Researcher: A glutamate on a helix, with nonpolar side chains nearby, marks our site on bacterial 2-dehydro-3-deoxyphosphogluconate aldolase.

The target sequence is MKSIDRVFPTGLCGVIRTDDADAAFQACLAAIEGGIGTIEVTTTVPSWYEIVRGLIGTTLGKIPIGVGTVWDPGAVGDAKEAGADFIVTPVLLPEVADACRKEDVLCVLGALTPTEIYHARLAGANLVKIFPVGPVGGPDYIKSLLGPMGGVPLWASGGVEIEQIPAYLRLGVKAVGLTGALFPAEALARRDMEAVRERAARAADAAAAARGD

The starting binder, a nanobody, is EVQLVESGGGVVQPGGSLRLSCAASGFTFSDFVMYWYRQAAGIERELIASILARWDGFYVDSVKGRFTISRDNSENTMYLQMNSLRAEDTGLYYCARPKSPSSQRGVPTDDDLAYWGQGTLVTVSS

In silico complex, binder last:
């Protein structure tokens, strides 16, 4: 199992969700070209298994790739076989955390409230994905959580805009998840990979600025 | 009509350098991820490096730090600069292109999902 810092080397994760497998694959490569250091492929993407294998193979294992929207513990074994570096659940699912421990793969459990975060850690989550962070207050919500829960490794996701990346990273979250801000539905529909690449570059620059790079 | 032609192979002493070229024709070169493979005698071809359409090269650990993949999209040519060559680097070197820019979801390990060149021989002899 890779460490959190090895899985999220820039603190950014591109989260791809679309019903077009070829657009998904091309968009992930474009995001990587733009400087996104980690990709999560959701199980809602057709052929997600082959996409994960292809991304890992194309990048020779140098870009961490995870599988998200994992509801079923059986998918953890498939994700590990494809070479996935981490698993992300949409909600708190202890049975998926158990599967991740068995397969020795980094486990990210979804949560929103302090009680859910507490139970995600008891279930064995290595990282807790706070989702959807934007609608509940964005960086201010994370700041409030970190007061009593400052030792918990957090991932902020859901409604994150590129300009907010520095605020989240300066609070000390381990990862910031980008969905529509990196992968706009209209850009995917048009196969406009340059738009994805440009957004990735803006996000990478914002993350680098927050780290003092 | 897709053609890939490797060149630049030869005989070199351990510690030496070679630069391989892969000249591409019959397609829009800049649309494709490109690969370098090598094949030692009696062994299956192995992927050793890849290069994305615009920017980044990736490497297996055995060549990382010694080999550099690059491309010139205006000349439709990919390169492999090989430094600090070792006896175990001896083999045929192939460039490869996926069958489609959008349909390649796995790394091609054989003929079925890629176009290949004929190979260029690299011999590192002590």
């Amino acid at each position: 199992m890779k460490s959190i810092d090895r899985v999220f080397p820039t603190g950014l994760c591109g989260v791809i969700r679309t019903d077009d497998a070829d657009a998904a694959f091309q968009a992930c490569l474009a995001a990587i070209e733009g400087g996104i250091g980690t990709i999560e492929v959701t199980t809602t993407v057709p052929s997600w298994y082959e996409i994960v294998r292809g991304l890992i193979g194309t990048t020779l294992g140098k870009i961490p790739i995870g599988v998200g929207t994992v509801w079923d513990p059986g998918a953890v074994g498939d994700a590990k076989e494809a070479g996935a570096d981490f698993i992300v659940t949409p909600v708190l699912l202890p049975e998926v955390a158990d599967a991740c421990r068995k397969e020795d793969v980094l486990c990210v459990l979804g949560a929103l409230t302090p009680t859910e975060i507490y139970h995600a850690r008891l279930a064995g989550a290595n990282l807790v994905k706070i989702f959807p962070v934007g609608p509940v207050g964005g960086p201010d919500y994370i700041k409030s959580l970190l007061g009593p829960m400052g030792g918990v490794p957090l991932w902020a996701s859901g409604g994150v805009e590129i300009e907010q990346i520095p605020a989240y990273l300066r609070l000390g979250v381990k990862a910031v998840g980008l969905t529509g801000a990196l992968f706009p539905a209209e850009a995917l529909a048009r196969r406009d990979m340059e738009a994805v690449r440009e957004r990735a570059a803006r996000a990478a620059d914002a993350a680098a600025a927050a780290r003092g790079d | 009509e897709v053609q890939l032609v490797e060149s630049g192979g030869g005989v070199v002493q351990p510690g030496g350098s070679l630069r391989l070229s892969c000249a591409a024709s019959g397609f829009t070169f800049s649309d494709f991820v490109m690969y370098w493979y090598r094949q030692a005698a009696g062994i299956e071809r192995e992927l050793i490096a890849s290069i994305l359409a615009r920017w980044d090269g990736f490497y297996v650990d055995s060549v990382k730090g010694r080999f550099t993949i690059s491309r010139d999209n205006s000349e439709n040519t990919m390169y492999l600069q090989m430094n600090s060559l070792r006896a175990e680097d001896t083999g045929l070197y192939y460039c490869a292109r996926p069958k489609s820019p959008s349909s390649q979801r796995g790394v091609p390990t054989d003929d079925d999902l890629a176009y290949w060149g004929q190979g260029t021989l690299v011999t590192v002899s002590s």

Modeller: All structures and binding changes here come from computation rather than laboratory measurement. Numbering runs sequentially along each chain and follows no antibody scheme.

Researcher: The starting design has no reliable pose, so L52, in its CDR2, has no assignable contacts. Would L52I make the binder better?

Modeller: Probably not; it looks worse. Isoleucine moves the branch closer to the backbone, but the pose stays uncertain, so contacts cannot explain the drop.

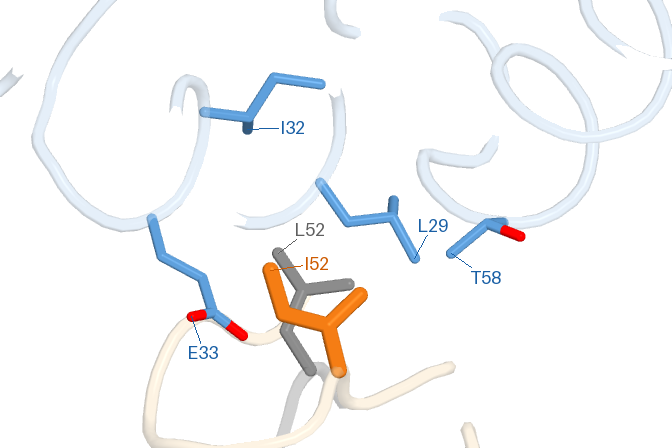
L52I is shown with the old side chain gray, the new one orange, and target L29, I32, E33 and T58 blue. The close-ups each come from a single predicted structure, whose polar contacts are dashed; some don't hold up in repeat predictions, and the text doesn't count them.

Researcher: Binder F58, also in CDR2, likewise has no known partners. What is the expected effect of F58H?

Modeller: It is expected to diminish binding. Histidine is smaller and more polar, but without a dependable pose the cause remains open.

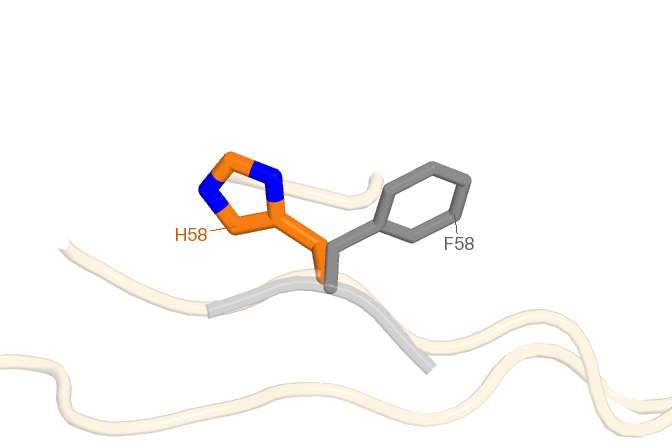
F58H is shown with the old binder laid onto the new pose and no target residue near enough to draw.

Researcher: Does V33Y, at a CDR1 position with no settled contacts, make the association less stable?

Modeller: Yes, it is predicted to become less stable. Tyrosine adds considerable bulk, though the complex is still too uncertain to show whether that matters.

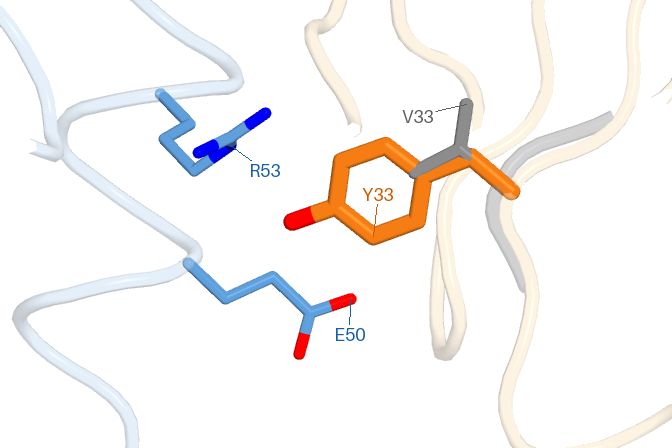
V33Y is shown near target E50 and R53, with the old binder laid onto the new pose.

Researcher: D56F replaces a CDR2 acid, its partners also unknown, with an aromatic ring. Gain, loss, or wash?

Modeller: A predicted loss, again with no trustworthy pose to explain it. The starting design remains the parent.

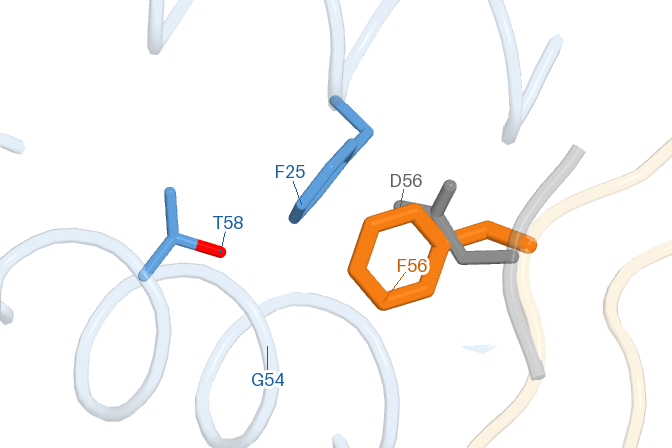
D56F is shown near target F25, G54 and T58, with the old binder laid onto the new pose.

Researcher: In CDR3, Q104 cannot be placed against the target either. Would Q104Y make the binder better?

Modeller: Probably, yes, and by a large margin. A defined pose appears, with Y104 resting against target A21, F25, S47, E50 and I51. This partly nonpolar patch may suit a ring better than a flexible, polar amide. This variant becomes the parent.

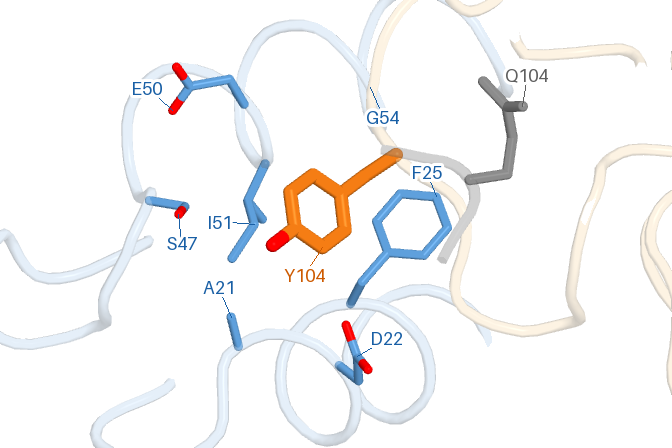
Q104Y is shown with target A21, D22, F25, S47, E50, I51 and G54.

Researcher: A53 in CDR2 hydrogen-bonds to target E33 through its backbone. What should we expect from A53T?

Modeller: It is expected to enhance binding. Threonine keeps that bond and adds side-chain hydrogen bonds to target E33 and R197, while binder W55 gains hydrogen bonds and packing with E33. The somewhat larger residue may help seat the loop. A53T is carried forward.

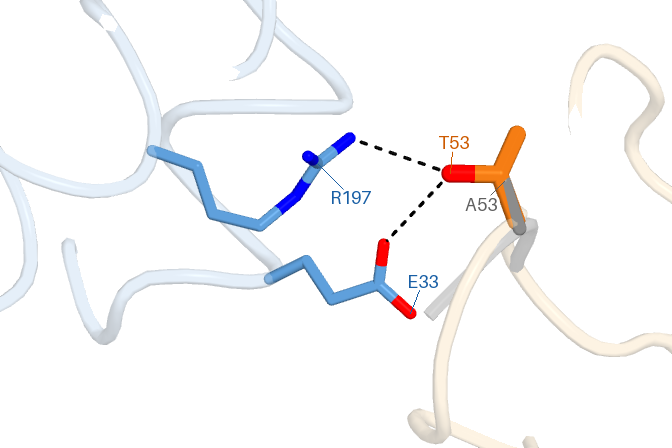
A53T is shown with target E33 and R197.

Researcher: Binder D56 now lies against target E33 and bonds to it through the backbone. Does D56R make the association less stable?

Modeller: No, the modelled association becomes more stable. Arginine retains those contacts and hydrogen-bonds to the backbone of target I32. Binder L52 gains contact with target L29, although binder W55 loses its bond to the E33 backbone and its packing against target R197. Replacing a negative charge beside E33 with a positive one plausibly helps. R56 joins the parent.

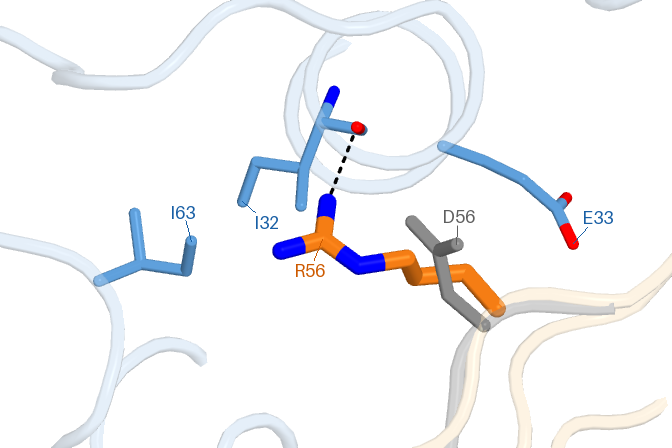
D56R is shown with target I32, E33 and I63.

Researcher: S102 in CDR3 touches target D22 and Q26, hydrogen-bonding to D22. Is S102N a gain, loss, or wash?

Modeller: A predicted wash. Asparagine touches both but bonds to Q26 instead. Binder Y104 gains a hydrogen bond and packing with D22 while leaving target S47, and binder T53 loses a bond to E33. These exchanges may cancel out, and the parent keeps serine.

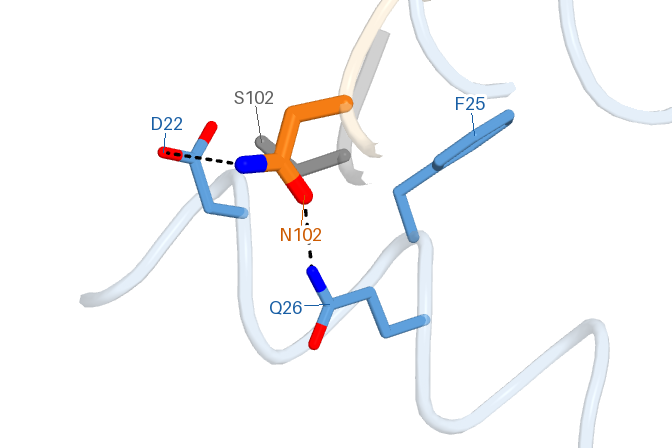
S102N is shown with target D22, F25 and Q26.

Researcher: Binder T53 hydrogen-bonds to target E33 and R197. Would T53P improve the design?

Modeller: Probably not; it looks unchanged. Proline only grazes those residues, so threonine's hydrogen bonds appear dispensable. Modest bulk or a restrained loop shape could be what both offer over alanine. T53 stays.

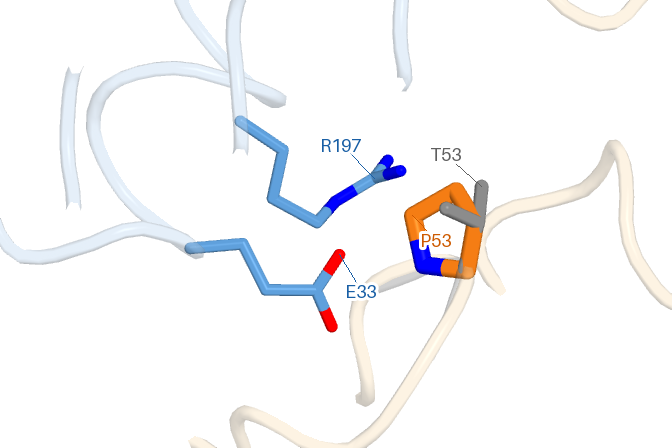
T53P is shown with target E33 and R197.

Researcher: Binder Y104 sits against target A21, F25, S47, E50 and I51. What is the expected effect of Y104P?

Modeller: Essentially no effect on binding is expected. Yet proline merely brushes target G54 and T58, and packing is lost between binder L52 and target I32, and between binder S102 and target Q26. The contacts do not explain this tolerance. Perhaps the parent, now carrying T53 and R56, depends less on tyrosine, which nevertheless stays.

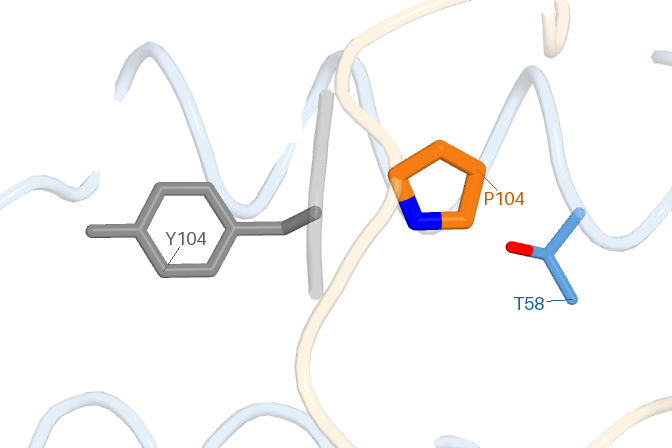
Y104P is shown near target T58, with the old binder laid onto the new pose.

Researcher: Y104F removes just the hydroxyl from the ring on that same patch. Does it destabilize the association?

Modeller: No, predicted stability is about the same. Phenylalanine meets the same target residues, suggesting that the hydroxyl contributes little. The parent is unchanged.

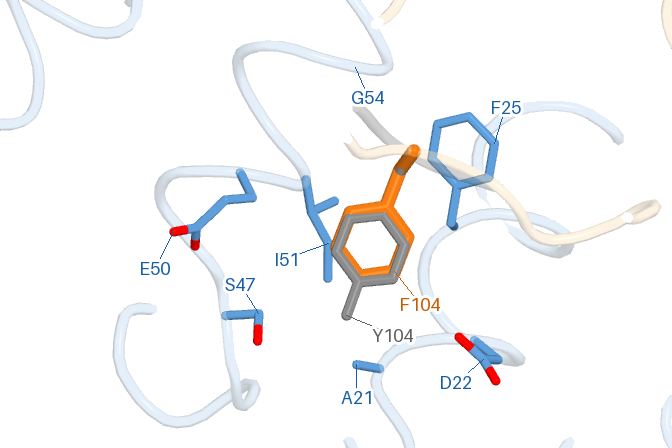
Y104F is shown with target A21, D22, F25, S47, E50, I51 and G54.

Researcher: Binder R56 bonds to the backbone of target I32, and meets E33 through packing and a backbone hydrogen bond. R56K: gain, loss, or wash?

Modeller: A wash, by prediction. Lysine keeps the E33 contacts and leans on I32 without the hydrogen bond. That points to a long, positive side chain as the useful feature, one that both aspartate and phenylalanine lack. R56 is retained.

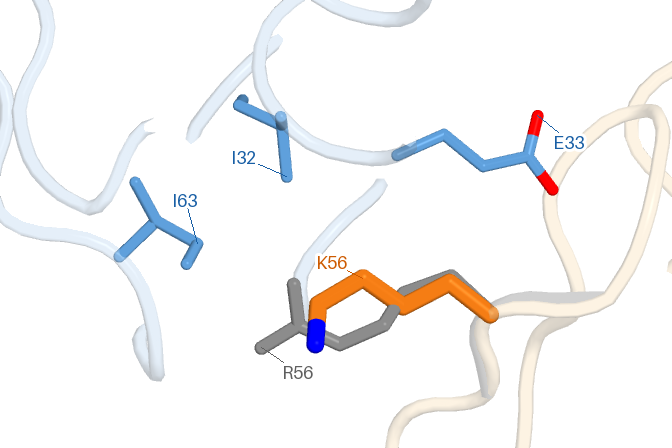
R56K is shown with target I32, E33 and I63.

Researcher: In this parent, binder F58 nestles against target T59, L60, K62 and I63. Would F58W make the binder better?

Modeller: Probably not; it looks worse. Tryptophan keeps those partners and reaches target I32, but binder L52 loses its own contact with I32. The larger ring may displace its neighbour. Since histidine also fares worse in the earlier trial, phenylalanine may offer a suitable mix of size and nonpolar surface.

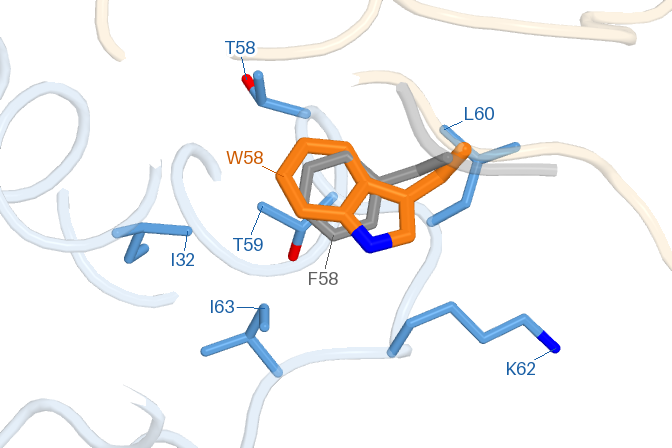
F58W is shown with target I32, T58, T59, L60, K62 and I63.

Researcher: Binder L52 fits against target L29, I32 and E33. What effect is expected from L52Y?

Modeller: It is expected to diminish binding greatly. The binder can no longer be placed reliably, so there are no new contacts to interpret. With isoleucine also unfavorable in the starting design, I infer that leucine's particular shape matters here.

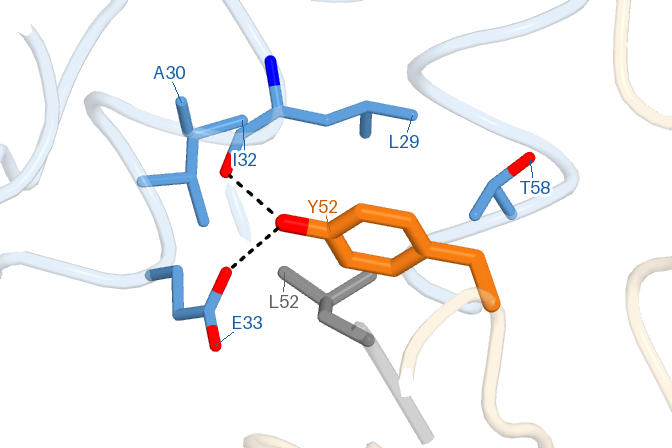
L52Y is shown with target L29, A30, I32, E33 and T58.

Researcher: G106 in CDR3 makes no consistent contact with the target. Does G106L make the association less stable?

Modeller: Yes, it is predicted to be far less stable, and the pose becomes uncertain. Contacts offer no explanation, but glycine may permit a loop conformation or close approach that leucine prevents. The parent keeps G106.

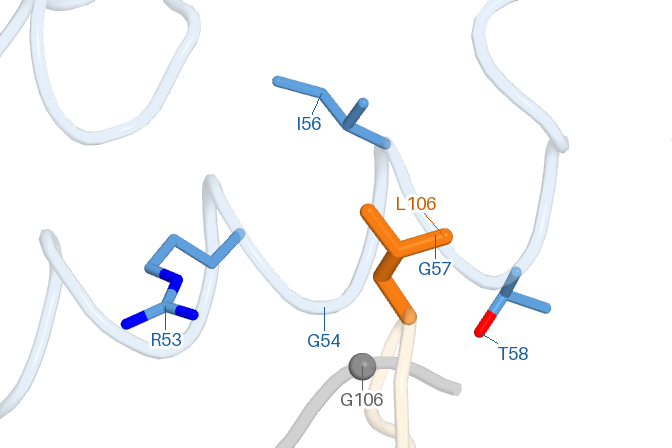
G106L is shown with target R53, G54, I56, G57 and T58.

Researcher: Which design ranks best overall?

Modeller: The one carrying A53T/D56R/Q104Y, which ranks far above the start and has a confidently predicted interface.

Its sequence is EVQLVESGGGVVQPGGSLRLSCAASGFTFSDFVMYWYRQAAGIERELIASILTRWRGFYVDSVKGRFTISRDNSENTMYLQMNSLRAEDTGLYYCARPKSPSSYRGVPTDDDLAYWGQGTLVTVSS

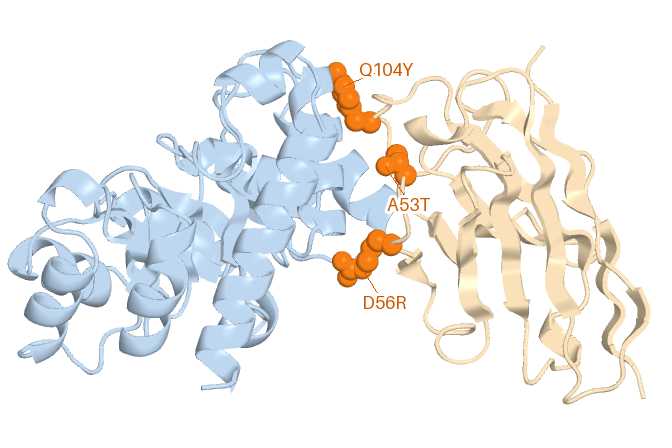
The whole final complex is shown with the target pale blue, the binder pale orange, and the side chains changed by A53T/D56R/Q104Y as orange spheres.

Researcher: What does this target want from a binder?

Modeller: The predictions favor a CDR2 that wraps target E33 in backbone hydrogen bonds from R54, W55 and R56. They favor threonine or proline at binder position 53, arginine or lysine at 56, leucine at 52 against the helix, and phenylalanine at 58 against the stretch from target T59 to I63.

In CDR3, tyrosine or phenylalanine at 104 covers the patch around target F25, although proline is tolerated in the final background. Serine or asparagine serves at 102.

Other modelled contacts have untested contributions. Binder V33, Y35 and S50 meet target T58, and binder L47 touches target L60. Salt bridges join binder R54 to target E194 and binder D61 to target K62.

Within the binder, the predictions argue against glutamine at 104, aspartate at 56, larger aromatics at 52 or 58, and leucine in place of G106. They also disfavor L52I, F58H, V33Y and D56F, though those are judged only in a design without a reliable pose.